# Nanobody mutations against an Enterococcus bS18 acetyltransferase

A strand tyrosine that offers its backbone for pairing marks this site on the Enterococcus [ribosomal protein bS18]-alanine N-acetyltransferase. All structures and changes in binding described here were predicted, and none was measured.

Target: MSNNLDLNQLSQQLWQINAAAYGGSSPWTVTEFLTDLQQTHSHYLLEGNSTPIAFLGFHQVLDEIEITNIATLPDYKRQGLAEKLFNQLFEHADIEKIQQIFLEVRASNLAARCLYEKMHFQVIGERKNYYHSPEENALIMKWKAGNTYG

Starting nanobody: QVQLQESGGGLVQAGGSLRLSCAASEHSVSLAAMGWFRQAPGKEREFVAAINWFGDSTYYADSVKGRFTISRDNAKRTQYLQMSSLKPEDTAVYYCAASNVVRGTLTEENARYWGQGTQVTVSS

This is the structural model for those sequences.
């Protein structure tokens, strides 16, 4: 706390990216981002220049990672930013000896599923009615260590 | 791979000023936090200053507060350390450091990228 860089502006920017990516309504609030940024298990990768325009947030516990949020501002989509963020995540995972990475995705989100499959995630399960507004199943996808990055 | 290059070190008289610069050589990775560490002969490397992505939050070691100012220019991928009222005790090799993963605090352990260092010598 006392020896920290201020995270308030970052939490607002992450919310703005998330809200824009999800049609004006972010799954997480500004306060939830701020709280998560302060947790020792929480990590964020950022892309941008003058301000962040894309990010990937994740939790790391022991040798596992769970992706919590990934978003890119709509005007910057289709420029490979999500792939750059995943490549940074895999480099981090190699350094930290991570064995598995998990994520959840709406079953109907074909573009995201295609990207995650390209990044070597595989569907391993499904959670019924995991998402709301509208209700929808989530696919659980996993990446396993053994894919050499680089 | 990101490489950090310091410049601006040298010899300066006590009470003088010096400006260090650190430029990143590559755009492939965005740097969420940047900062400076220093190492005097025979001592452990110590934290000097850090700055967040936006440049509006900074943190300084107690020994340099009020005398040193850190800033960054993201368009140039460069950070600066303006050192004023220099003392012989500020004599050290100064290292630029950065992390691509957001942390609330920049530490020697969480800094992913390091420069090779630039010598600052403050004569009495």
């Amino acid at each position: 706390m006392s020896n920290n860089l201020d995270l308030n502006q970052l939490s607002q920017q992450l919310w703005q990216i998330n809200a824009a990516a999800y049609g004006g309504s972010s799954p997480w609030t500004v306060t939830e981002f701020l709280t998560d940024l302060q947790q020792t298990h929480s990590h964020y990768l950022l892309e941008g220049n003058s301000t962040p325009i894309a990010f990937l947030g994740f939790h790391q516990v022991l040798d596992e990672i769970e992706i919590t949020n990934i978003a890119t501002l709509p005007d910057y989509k289709r420029q490979g930013l999500a792939e750059k963020l995943f490549n940074q995540l895999f480099e981090h995972a190699d350094i930290e000896k991570i064995q598995q990475i998990f994520l959840e995705v709406r079953a109907s989100n074909l573009a995201a599923r295609c990207l995650y499959e390209k990044m070597h995630f595989q569907v391993i399960g499904e959670r019924k009615n995991y998402y709301h507004s509208p209700e929808e199943n989530a696919l659980i996808m996993k990446w396993k260590a053994g894919n050499t990055y680089g | 791979q990101v490489q950090l290059q310091e410049s601006g070190g040298g010899l300066v008289q006590a009470g003088g000023s010096l400006r260090l610069s650190c430029a990143a050589s590559e755009h492939s990775v965005s740097l969420a936090a940047m900062g400076w560490f220093r190492q005097a002969p025979g001592k452990e490397r110590e934290f000097v200053a850090a700055i967040n992505w936006f440049g509006d939050s900074t943190y300084y070691a107690d020994s340099v507060k009020g005398r040193f100012t850190i800033s960054r220019d993201n368009a140039k991928r460069t950070q600066y350390l303006q050192m004023s009222s220099l003392k012989p005790e500020d004599t050290a090799v100064y290292y630029c450091a950065a992390s691509n993963v957001v942390r609330g605090t920049l530490t020697e352990e969480n800094a992913r990228y390091w420069g090779q260092g630039t010598q600052v010598t403050v004569s009495s």

Numbering runs sequentially along each chain, without an antibody scheme. Initially, binder V102 in CDR3 paired with the backbone of target Y44, while W53 and F54 in CDR2 lay against the target's 48–52 turn and first helix. Each variant was built on and compared with the incumbent, the best design so far.

## F54Y and S57K

F54Y with S57K ranked far worse. Binder F54 had packed against target Q9, L10, Q13, T51 and P52, and S57 had hydrogen-bonded to the target's D6 backbone. An added hydroxyl or a long lysine might have fitted poorly, but no reliable pose emerged to show which.

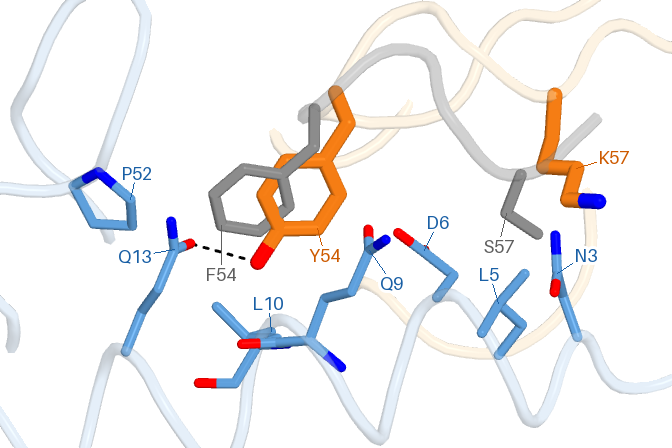
F54Y and S57K near target D6, Q9, L10 and P52, with old side chains gray, new ones orange and target residues blue. Each close-up shows one of several predicted models, with close polar atoms joined by dashes; the description keeps to bonds found in a majority of the models.

## V102W and R103T

V102W with R103T was predicted to bind more tightly and became the incumbent. The tryptophan kept the backbone pairing with target Y44 but exchanged target L10 and L46 for L5 and L7, also nonpolar partners. Threonine still touched target H43, without arginine's hydrogen bond. Either mutation could have supplied the gain.

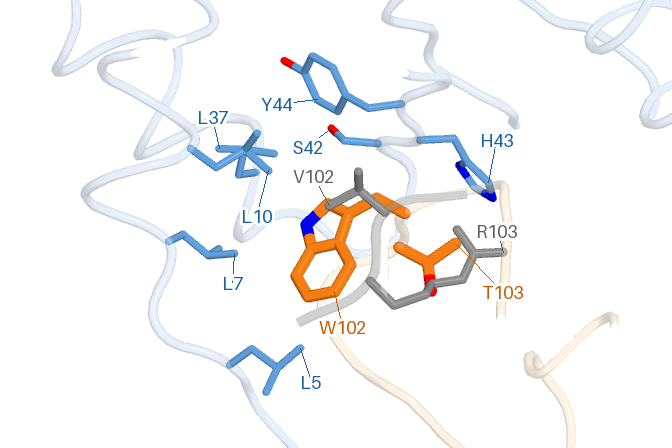
V102W and R103T beside target L5, L7, H43 and Y44.

## F54Y and T105E

F54Y with T105E was far inferior by the score, and its placement was uncertain. Binder T105 in CDR3 had no steady contact to lose, so suspicion fell on the hydroxyl at 54, though the new charge could also have mattered.

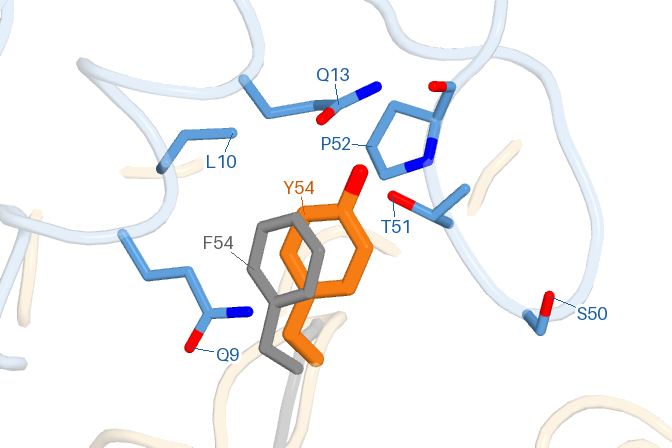
F54Y laid onto the earlier pose, near target Q9, L10, Q13 and P52.

## V101T and T105Y

Predicted affinity was much lower with V101T and T105Y, and no dependable complex was modelled. Binder V101 had rested on target H43, L45 and H92. Threonine has a similar shape but may have buried a hydroxyl there; the bulk added at 105 was another possible cause.

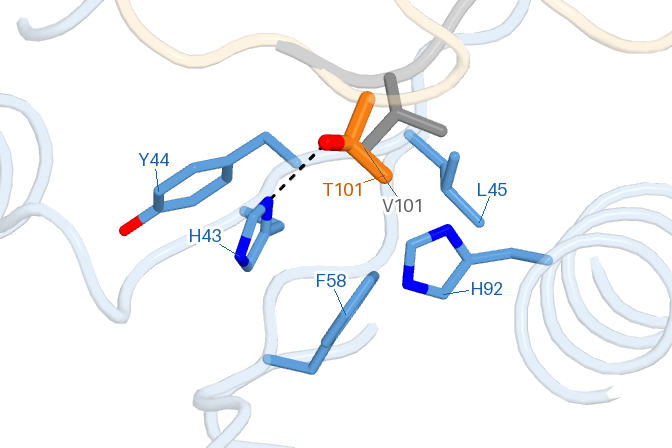
V101T near target H43, L45 and H92.

## D56Y and N100W

D56Y with N100W ranked far worse. Binder D56 had only grazed target Q9, and N100 had brushed target Y44, L45, L46 and Q88. Light contact may not have meant room for large rings, but the unresolved pose left this open.

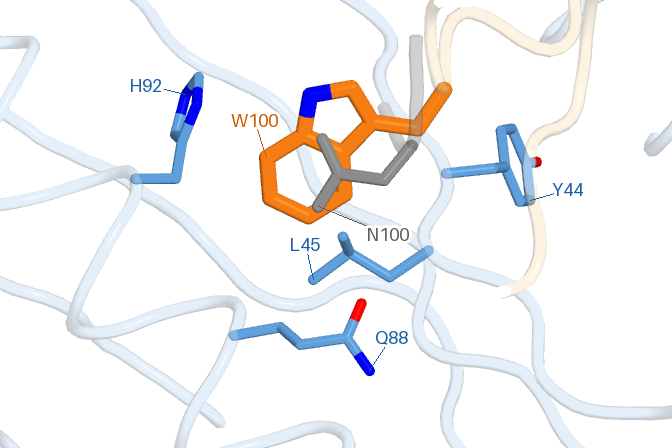
N100W laid onto the earlier pose, near target Y44, L45, Q88 and H92.

## W53I and N100M

W53I with N100M was expected to hurt greatly and gave no trustworthy pose. Binder W53 had covered target L46, G48, T51 and P52 and hydrogen-bonded to the target's S50 backbone. Isoleucine lacks both the flat ring and its NH donor, a plausible cost, although methionine also removed the polar group at 100.

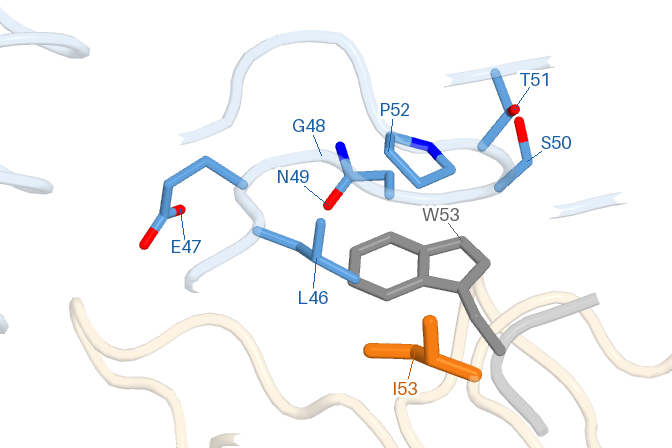
W53I laid onto the earlier pose, beside target L46, G48, S50 and P52.

## F54Y and N100D

F54Y with N100D scored far below the incumbent, with no settled binding mode. Tyrosine again added polarity beside target L10 and P52, while aspartate brought charge near target L45 and L46. Either could have been costly to bury.

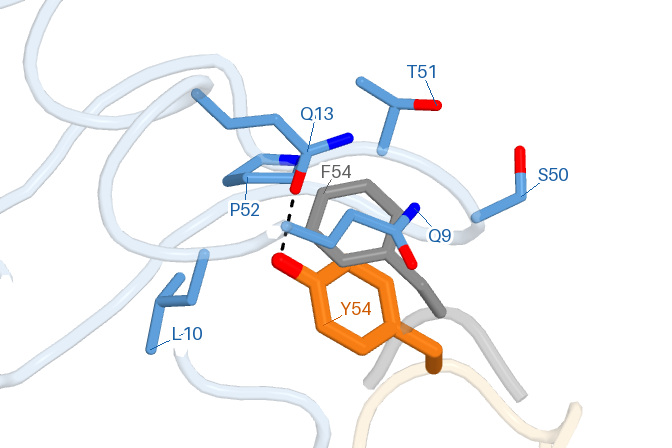
F54Y near target Q9, L10, Q13 and P52.

## S30H and V101R

S30H with V101R was predicted to bind far more weakly and could not be placed reliably. Binder S30 in CDR1 had hydrogen-bonded to target E47 and the G48 backbone. Histidine may have been too large for that role, and arginine too long and polar for valine's place on target L45.

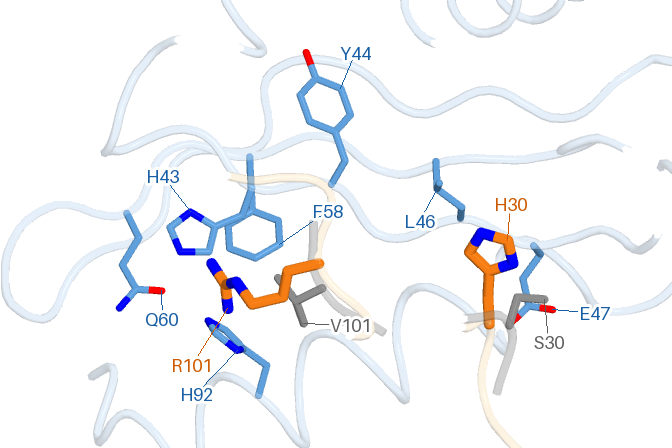
S30H and V101R laid onto the earlier pose, near target H43, E47 and H92.

## L106M and R112L

L106M with R112L, both in CDR3, ranked far worse and left the pose in doubt. Binder L106 had no lasting target contact, and R112 had leaned on target I95. Leucine might seem suited to that partner, so the contacts did not explain the loss.

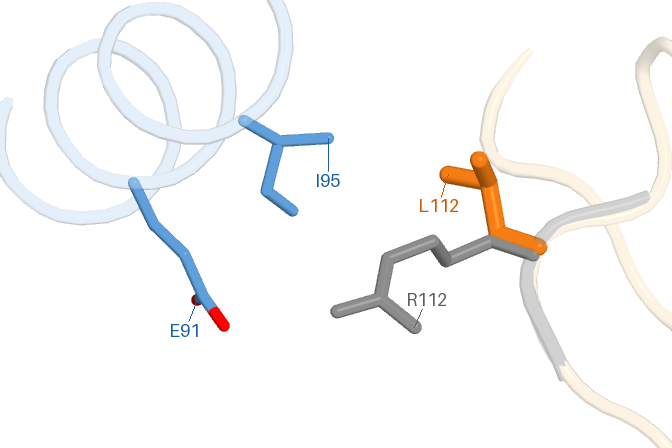
R112L laid onto the earlier pose, near target E91 and I95.

## F54W and N100S

Predicted affinity fell sharply with F54W and N100S, and the model found no convincing pose. Tryptophan may have overfilled the space between target L10, Q13 and P52, although serine's effect at the lightly contacting position 100 could not be separated.

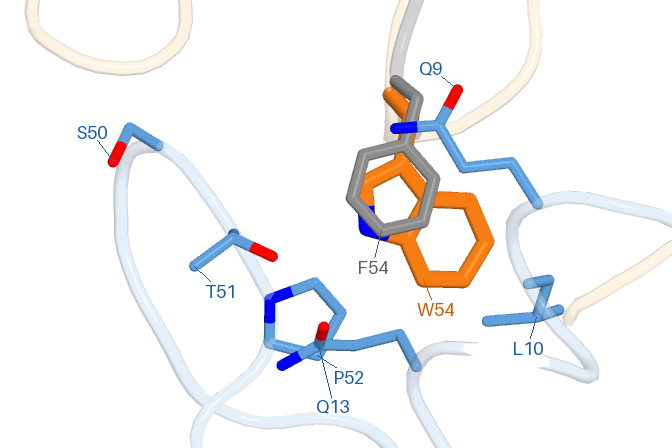
F54W laid onto the earlier pose, near target L10, Q13 and P52.

## S28T and E109D

S28T with E109D was superior by the score and was carried forward. Binder S28 in CDR1 had scarcely reached target K84, whereas T28 hydrogen-bonded to it through its backbone. Position 109 made no steady contact before or after. Binder W102 exchanged target L5 for L37 and Y44, and S57 lost its bond to target D6, suggesting a small repositioning.

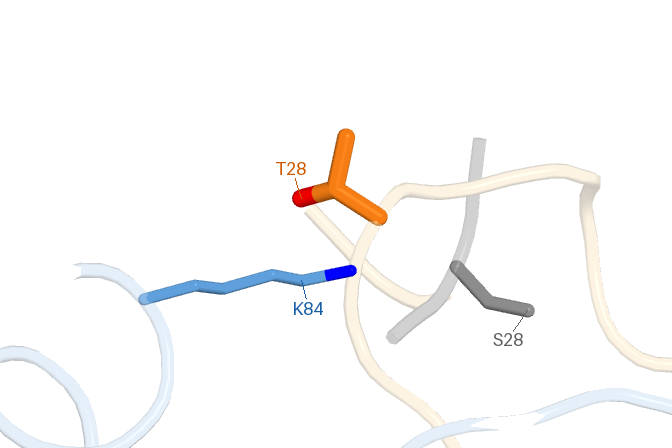
S28T beside target K84, with the old binder laid onto the new pose.

## W53V and G104S

W53V with G104S ranked far worse. Valine retained only target L46, losing tryptophan's packing across the turn and its bonds to the target's N49 and S50 backbones. Binder S104 in CDR3 newly touched target N4, but T28 and S30 lost hydrogen bonds. The lost ring seemed the likelier cause.

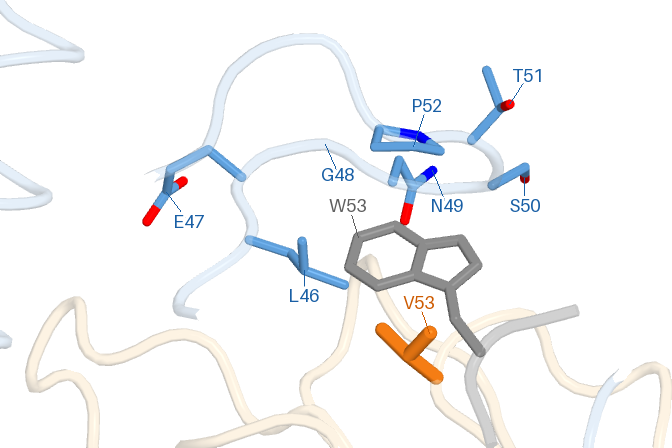
W53V beside target L46, N49, S50 and P52.

## G55D and W102V

G55D with W102V was expected to hurt substantially, and its pose was unreliable. Valine removed the ring that had touched target L7, L37 and Y44, but had been accommodated in the starting design. Binder G55 had no steady contact, yet glycine may have permitted a CDR2 turn that aspartate disturbed.

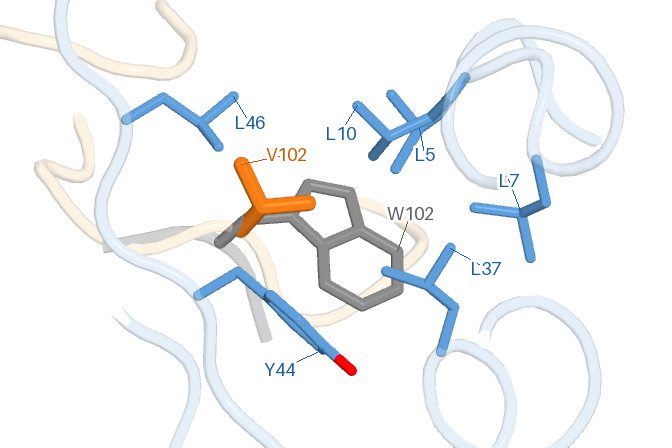
W102V near target L7, L10, L37 and Y44.

## W102V and G104S

Predicted affinity was higher with W102V and G104S, which formed the new incumbent. Binder V102 packed on target L10, Y44 and L46 and kept its backbone pairing. S104, where glycine had made no steady contact, bonded backbone to backbone with target L5 and packed on L7, formerly tryptophan's partner. Binder A50 also reached target L5, though T28 lost its bond to target K84.

Both mutations had appeared in much poorer variants. The smaller valine may have made room for serine, and W53V and G55D now looked more responsible for those losses.

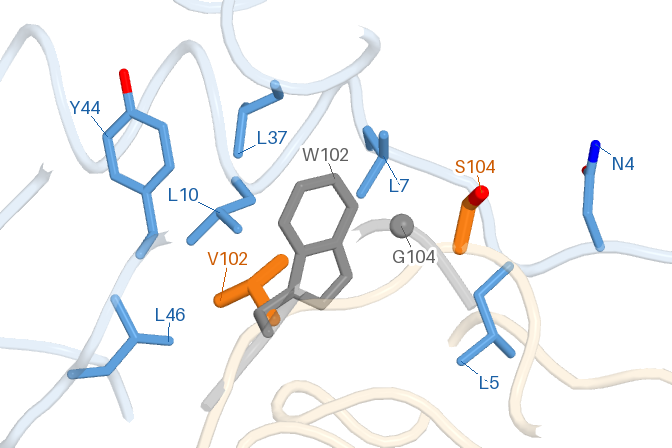
W102V and G104S among target L5, L7, L10, Y44 and L46.

## S30Y and S57E

S30Y with S57E was far inferior by the score, without a credible pose. The binder's serines had hydrogen-bonded to target E47 and the D6 backbone, respectively. Tyrosine may have crowded the first site, and glutamate may have been repelled by target D6.

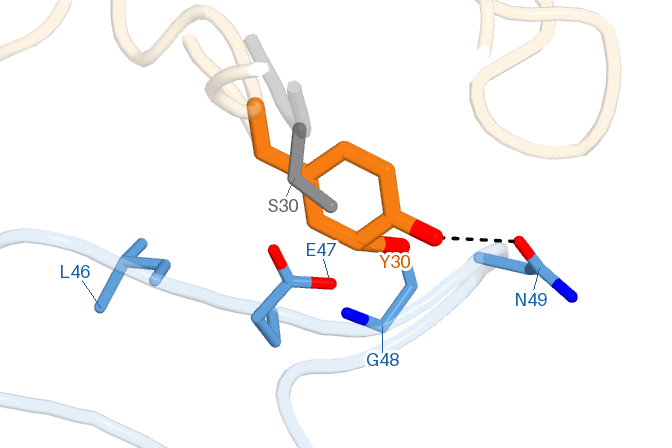
S30Y near target L46, E47, G48 and N49.

## N52S and F54Y

N52S with F54Y ranked far worse. The shorter serine in CDR2 kept little of asparagine's contact with target L5. Binder Y54 left target Q9, L10 and Q13 for L46, G48 and T51, hydrogen-bonding to the G48 backbone, while binder N100 lost a bond to target Q88. Tyrosine's new bond apparently did not repay the lost packing.

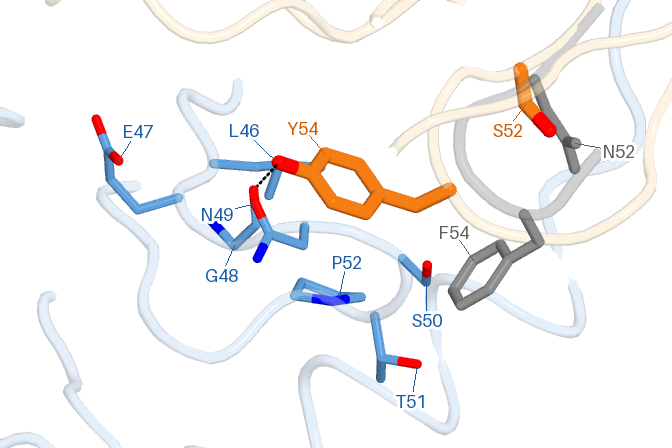
F54Y and N52S, with target L46, G48, T51 and P52.

## I51V and N100H

I51V with N100H was predicted to bind more tightly and was kept. Binder position 51 in CDR2 only skimmed target L5 either way. H100 traded asparagine's bond to target Q88 for packing and a hydrogen bond with target H92, which binder R112 stopped bonding to. Binder V29, S30 and D56 gained contacts with target E91, Q88 and Q9, respectively. Histidine's compact polar ring plausibly helped, but was not tested alone.

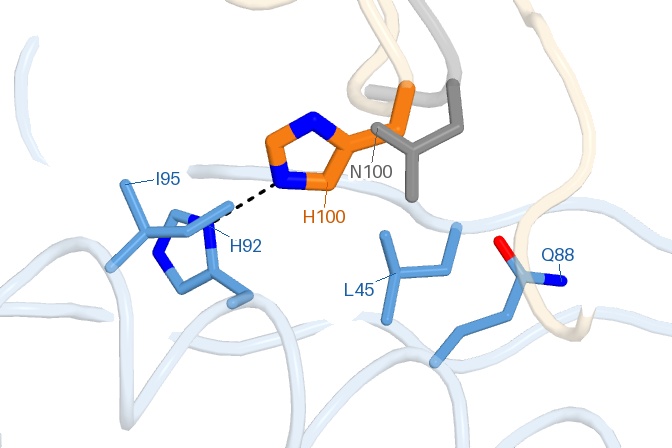
N100H near target L45, Q88, H92 and I95.

## The final design

That variant was the best overall, ranking far above the start with a confidently modelled interface. It carried S28T, I51V, R103T, G104S, E109D and N100H, with valine restored at 102.

Final nanobody: QVQLQESGGGLVQAGGSLRLSCAASEHTVSLAAMGWFRQAPGKEREFVAAVNWFGDSTYYADSVKGRFTISRDNAKRTQYLQMSSLKPEDTAVYYCAASHVVTSTLTEDNARYWGQGTQVTVSS

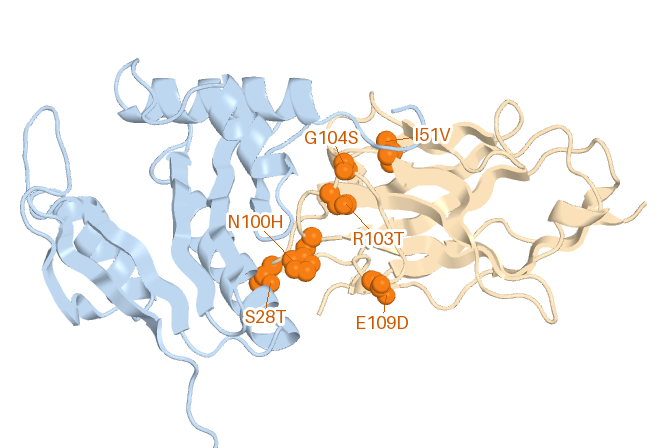
The final complex, target pale blue and binder pale orange, with side chains changed from the start as orange spheres.

## What the target wants

The predictions favored binder W53 across the target's turn and F54 against target L10 and its helix neighbors. In CDR3 they favored nonpolar V101 by target H43 and backbone pairing from position 102 to target Y44. Valine or tryptophan served at 102, with valine plus S104 preferred and adding a backbone bond to target L5. Around this core, they favored small hydrogen-bonding serines at binder 30 and 57, histidine at 100 against target H92, and polar groups from binder H27, T28 and Y113 toward target E91.

The predictions disfavored variants with aliphatic residues at binder 53, tyrosine or tryptophan at 54, polar residues at 101, larger residues at 30 or 57, or replacements of G55 or R112. Because every mutation came with a partner, each of these preferences remains an inference.